Single mutations in a helical minibinder against Aasi_0294

The target is the UPF0235 protein Aasi_0294 from Amoebophilus asiaticus: MSIVIEVKAIPKSKISAITIDKLGRLCIRITSAPENGKANREIIKLIAKTLKLPQANVEIIAGLTIKLKRIRITSSFLNEGELMNALLPSMQQKLFE

The starting design is a 91-residue minibinder: MSRRERRARIRRRIKRYKAKLKEYQERLVHIEENIQRYRALSAAAARAGDAEEARIKAQQASFNAYIRQHFEQGVRLLKAEIAKLERELAQ

Predicted structure:
Amino acid sequence: MSIVIEVKAIPKSKISAITIDKLGRLCIRITSAPENGKANREIIKLIAKTLKLPQANVEIIAGLTIKLKRIRITSSFLNEGELMNALLPSMQQKLFE
Amino acid sequence: MSRRERRARIRRRIKRYKAKLKEYQERLVHIEENIQRYRALSAAAARAGDAEEARIKAQQASFNAYIRQHFEQGVRLLKAEIAKLERELAQ
């Protein structure tokens, strides 16, 4: 099955991470500059690593703006809810550790 | 460690957790607004005959509902921990 999500890319960050901003939007923080596809490759790698999927299963299908990306994620093993929840950080560990 | 020091540590943790709770509650307001906006965009795309865009916006609303659930769980955990610490402080 596949899902399409919209994410906000934040290049030139100190760390590579998936976060939720103050407006509740999914943000992909990456260390690369936005030039020459490096940022896009890092976005794909980070999402694939987070979901434990091959990079081929993660595709940037539109750059709606410089920062706003539309991404297709495909899995033969995970349903929609499992994919969406796996993108979210663990709240229990983050709050108390 | 003295009783005074222990209680001071508990009070600092309560203050920190209450600040985080307020932050999460504010984010939940924005997340609910996101859900409503994406549902409206999905409905508008469907009326315009753009079935693919309507489906994508519906998925965005669904994703924001998962984000809402994530933060709602955080709110529940924070409230429980604050209540526990307040009970310890009352002893």

The site has three parts. The binder's second helix lies along a target strand (Ile3 to Glu6), with the target's Arg70 nearby, and continues over a hydrophobic patch that includes the target's Ile20, Leu26, Met84 and Leu88. The binder's first helix runs past the target loop at Lys22 and Leu23. Both helices meet the target's C-terminal stretch at Met91, Leu95 and Phe96.

Every structure here is a computational prediction, and every outcome is calculated from the modelled interface rather than measured. Each candidate is one binder mutation made on, and compared with, the running best, which is initially the starting design.

His70Met, in the second helix, is expected to make little difference. Histidine rests against the target's Leu88, Ser90 and Met91 and hydrogen bonds to the backbone of Pro89. Methionine keeps Leu88 and Met91 and gives up that bond, but picks up the target's Gln92, including a backbone hydrogen bond. The exchange appears to be even, and histidine stays.

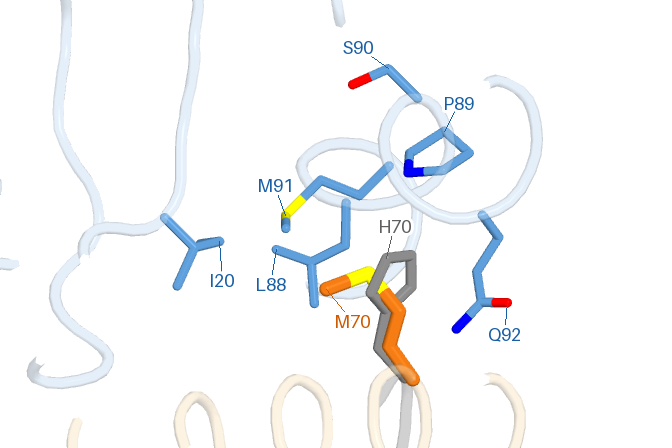
His70Met, with the old side chain in gray, the new one in orange, and target residues including Leu88, Pro89, Met91 and Gln92 in blue. Throughout, dashed lines are the polar contacts of just the one model drawn; only those that persist from model to model count as bonds in the text.

The calculation is indifferent to Glu81Ala. Both side chains touch the target's Phe96 from late in the second helix, which suggests that this contact does not need a carboxylate. The binder's Leu77 loses Phe96, while its Arg16 gains a hydrogen bond to the backbone of the target's Glu97. The mutation is not kept.

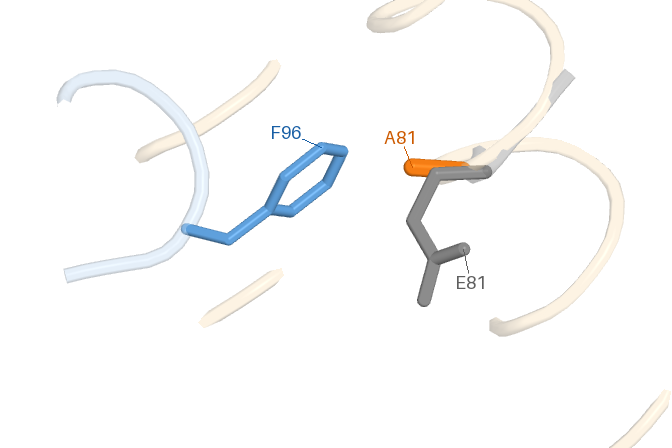
Glu81Ala beside the target's Phe96.

Glu53Gln is expected to hurt badly. The glutamate, early in the second helix, forms a salt bridge with the target's Arg70, whereas the similarly sized but neutral glutamine only grazes it. The salt bridge from the binder's Lys57 to the target's Glu6 also goes, as does the contact between the binder's Ile56 and the target's Val4. Glu53 does sit near the like charge of Glu6, but its attraction to Arg70 probably outweighs that repulsion. Glutamate is retained.

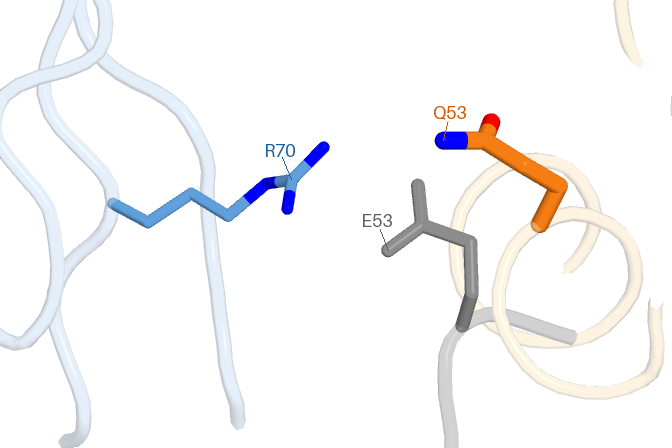
Glu53Gln next to the target's Arg70.

Ser62Val is favored by the calculation and becomes the running best. Serine, midway along the second helix, hardly reaches the target's Glu80 and Met84. Valine settles against Met84, and the binder's Gln59 gains a hydrogen bond to Glu80. A likely reading is that a somewhat larger, nonpolar side chain fills the space beside this target helix better than a small hydroxyl does.

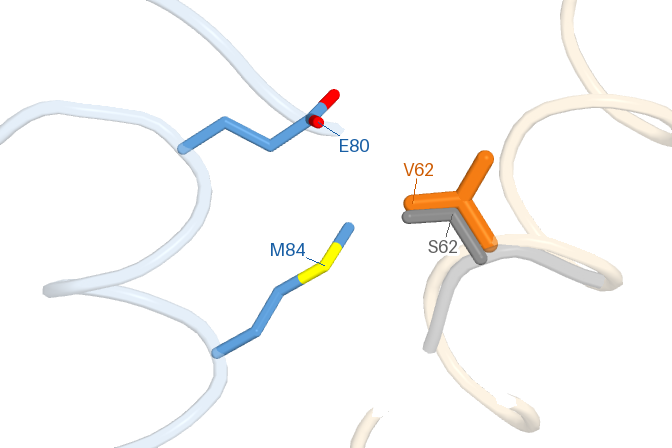
Ser62Val with the target's Glu80 and Met84.

With Val62 in place, His70Phe is neither favored nor disfavored. The phenyl ring lies against the target's Leu88, Pro89, Met91 and Gln92, but cannot make histidine's hydrogen bond to the Pro89 backbone. The binder's Tyr24 and Leu77 also lose the target's Leu95. Added nonpolar contact may roughly offset these losses, and the running best is unchanged.

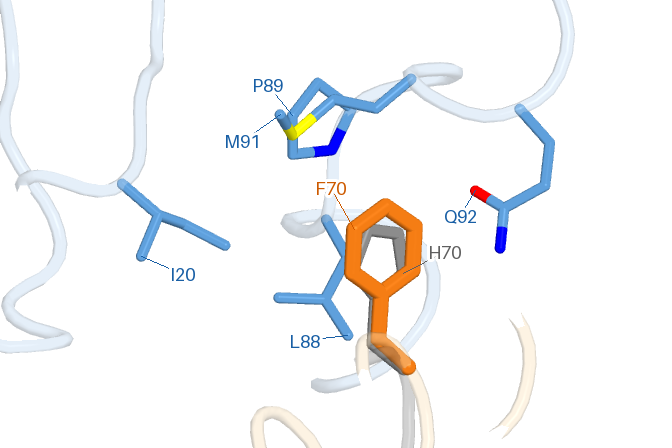
His70Phe among the target's Ile20, Leu88, Pro89, Met91 and Gln92.

No real change is expected from His30Phe, which is set aside. Either ring leans on the target's Leu23 from the first helix, so the more hydrophobic one finds no new partner. The binder's Val62 loses the target's Met84 in this model at no evident cost, a caution against explaining valine's benefit by that contact alone.

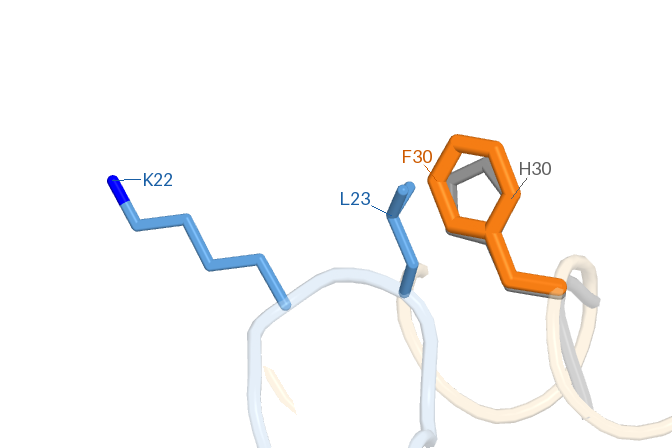
His30Phe by the target's Lys22 and Leu23.

Arg27Thr is expected to help, and it joins Val62 in the running best. Arginine, in the first helix, touches the target's Lys22 and hydrogen bonds to the backbone of Asp21. Threonine still touches Lys22 and bonds to that residue's backbone instead, while the binder's Glu23 also comes into contact with the lysine. Plausibly, a short, neutral hydroxyl side chain satisfies the loop backbone without holding a second positive charge near Lys22.

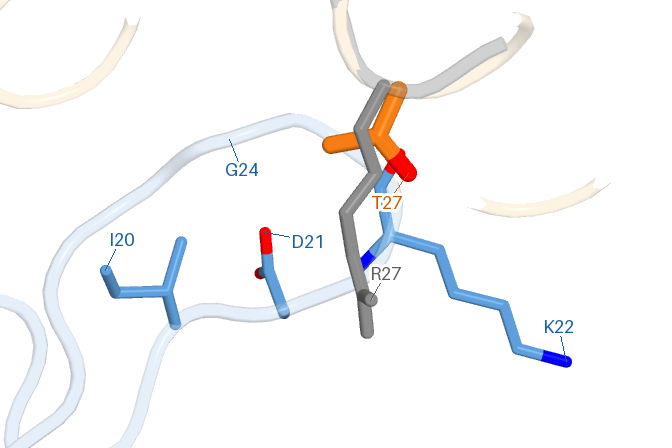
Arg27Thr with the target's Ile20, Asp21, Lys22 and Gly24.

His70Met, tried on this newer background, is again expected to have little effect. Methionine contacts the target's Ile20, Pro89 and Met91, giving up Leu88 and the hydrogen bond to Pro89. Its partners differ from those in the earlier model, which suggests that a flexible side chain has several comparable ways to lie here. It is not carried forward.

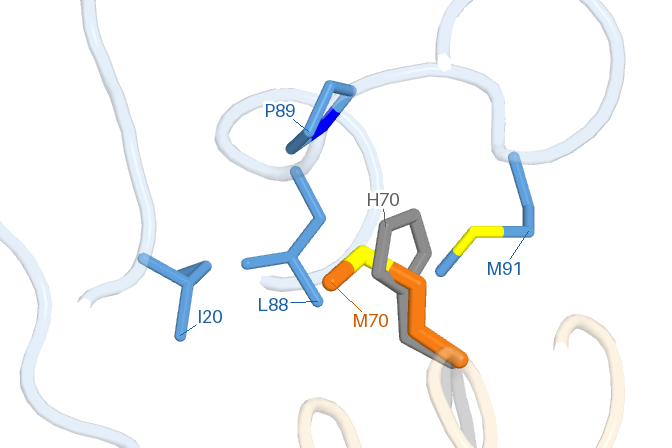
His70Met near the target's Ile20, Leu88, Pro89 and Met91.

Gln59Ile comes out about level in the calculation. Glutamine touches the target's Ile3 and Met84 and hydrogen bonds to both Glu80 and the Val4 backbone, while isoleucine makes only glancing contact. The binder's Gln73 does gain a hydrogen bond to the target's Gln92, but the contacts do not really explain why so much is lost so cheaply. Gln59 stays.

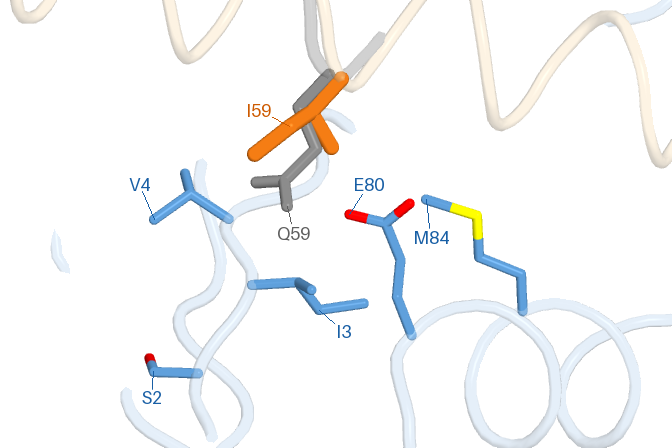
Gln59Ile with the target's Ile3, Val4, Glu80 and Met84.

The calculation shows no clear preference for Gln60Met either. Glutamine hydrogen bonds to the target's strand backbone at Val4 and Glu6. Methionine drops those bonds and lies against the target's Glu6 and Arg70. Glu6 loses its salt bridge with the binder's Lys57 but gains a hydrogen bond from the binder's Tyr38, which may compensate. The same bridge disappears with Glu53Gln, so the damage there more likely comes from losing the pairing with Arg70. The running best keeps Gln60.

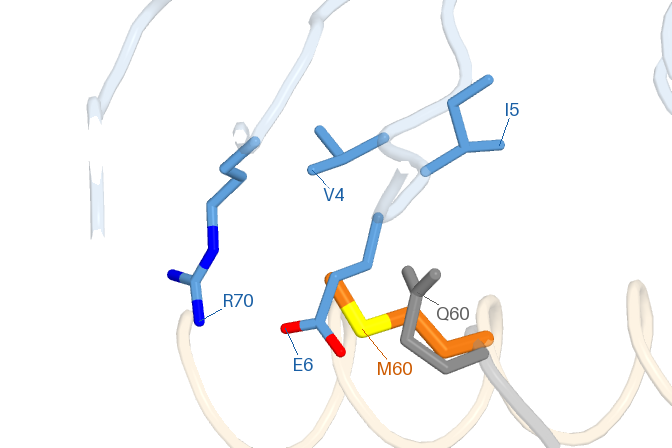
Gln60Met alongside the target's Val4, Ile5, Glu6 and Arg70.

Gln73Asn is expected to be roughly neutral and is not adopted. Glutamine only brushes the target's Met91, and the shorter asparagine has no consistent partner. The binder's Leu77 also slips away from the target's Met91 and Phe96. Position 73 seems too peripheral for the length of its amide to matter much.

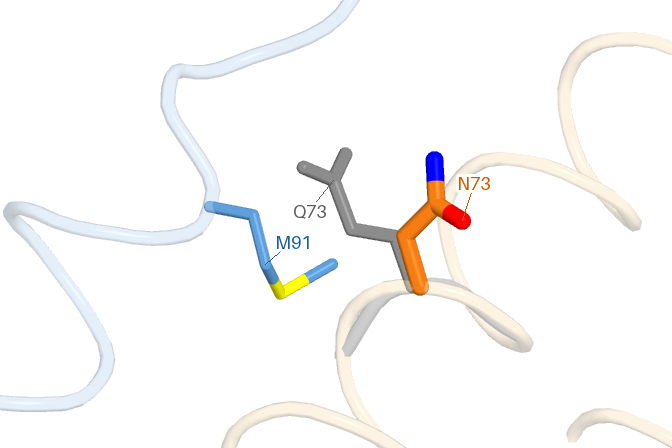
Gln73Asn near the target's Met91.

Thr27Asp is strongly disfavored by the calculation. Threonine's contact and backbone hydrogen bond with the target's Lys22 vanish, and aspartate finds no lasting contact in their place. Along the first helix, the binder's Glu23, Tyr24 and His30 lose the target's Lys22, Met91 and Leu23, respectively, and new backbone hydrogen bonds elsewhere do not rescue the design. An acid might look attractive next to a lysine, but a carboxylate cannot donate a hydrogen bond, is costly to strip of water, and may be repelled by the target's Asp21. Thr27 remains.

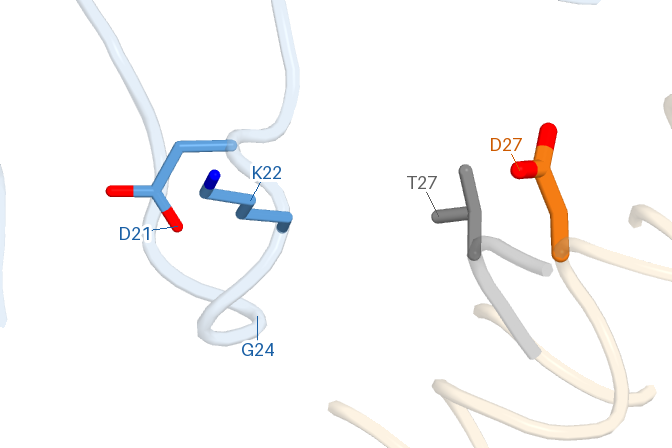
Thr27Asp at the target's Asp21, Lys22 and Gly24.

His70Tyr is expected neither to help nor to hurt. Tyrosine keeps histidine's contacts with the target's Leu88, Pro89 and Met91, preserves the hydrogen bond to the Pro89 backbone, and adds Ile20. Even this combination brings no predicted gain, so the position appears to accept various large side chains equally well. Histidine is kept.

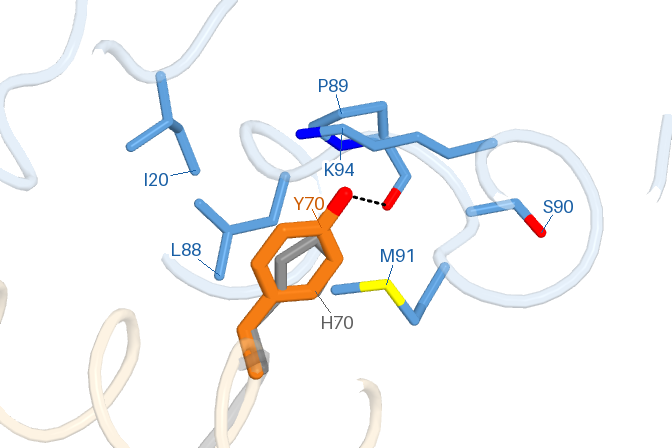
His70Tyr amid target residues including Ile20, Leu88, Pro89 and Met91.

The calculation slightly favors Phe63Leu, which enters the running best. Phenylalanine sits in the target's hydrophobic patch against Ile5, Leu26, Met84, Leu87 and Leu88. Leucine keeps Ile5 and Met84 and trades the target's leucines for Ile3 and Glu80. The binder's Val62 and Tyr66 now also meet Glu80, and its Tyr38 hydrogen bonds to the target's Glu6, though some contact with the target's Lys22 is lost. The smaller side chain may let the second helix seat a little better.

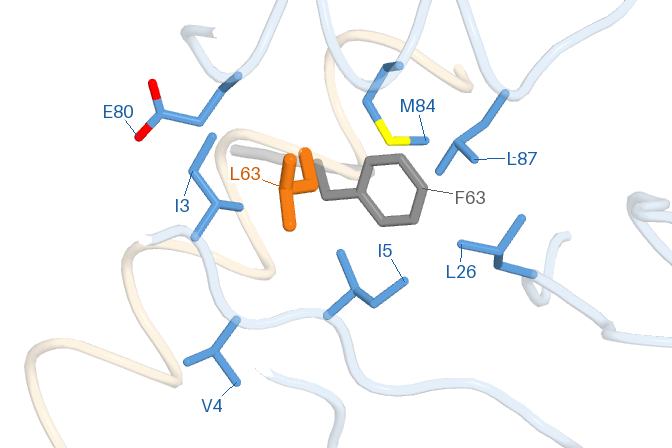
Phe63Leu with target residues including Ile3, Ile5, Leu26, Glu80 and Met84.

Tyr66Thr leaves the calculated outcome about where it is. Tyrosine spans Glu80, Gly81 and Met84 on the target helix, whereas threonine reaches only Met84. The binder's Arg16 and Tyr17 gain hydrogen bonds to the backbone at the target's C-terminus. Either these offset the loss or the ring contributes little, and the mutation is not taken forward.

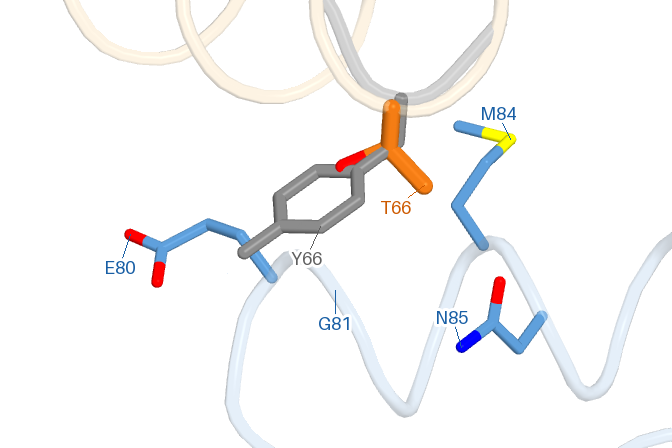
Tyr66Thr facing the target's Glu80, Gly81, Met84 and Asn85.

The best design overall carries Arg27Thr, Ser62Val and Phe63Leu. The calculation favors it over the start by a wide margin, and its interface is predicted with confidence.

Its sequence is: MSRRERRARIRRRIKRYKAKLKEYQETLVHIEENIQRYRALSAAAARAGDAEEARIKAQQAVLNAYIRQHFEQGVRLLKAEIAKLERELAQ

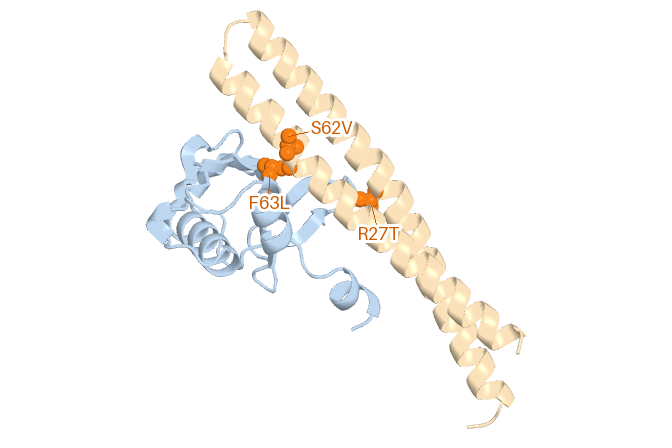
The whole final complex, with the target in pale blue, the binder in pale orange, and the binder's Thr27, Val62 and Leu63 as orange spheres.

Against this target, the predictions favor an acidic side chain at binder position 53, paired with the target's Arg70, and a short, neutral hydrogen bonder such as threonine at position 27, facing the backbone of the target's Lys22. At binder positions 62 and 63 they favor modest aliphatic side chains against the target surface around Glu80 and Met84, with valine clearly ahead of serine and leucine narrowly ahead of phenylalanine.

In the final model, the binder's Gln59 and Gln60 hydrogen bond along the target strand, and its Tyr17, Tyr24, Leu77 and Leu78 cover the target's hydrophobic C-terminal residues. A well-connected residue is not necessarily essential, though: binder positions 30, 59, 60, 66, 70, 73 and 81 all tolerate the replacements tried, and none of those replacements brings a predicted gain. The changes to avoid, according to the predictions, are removing the negative charge at position 53 and introducing one at position 27.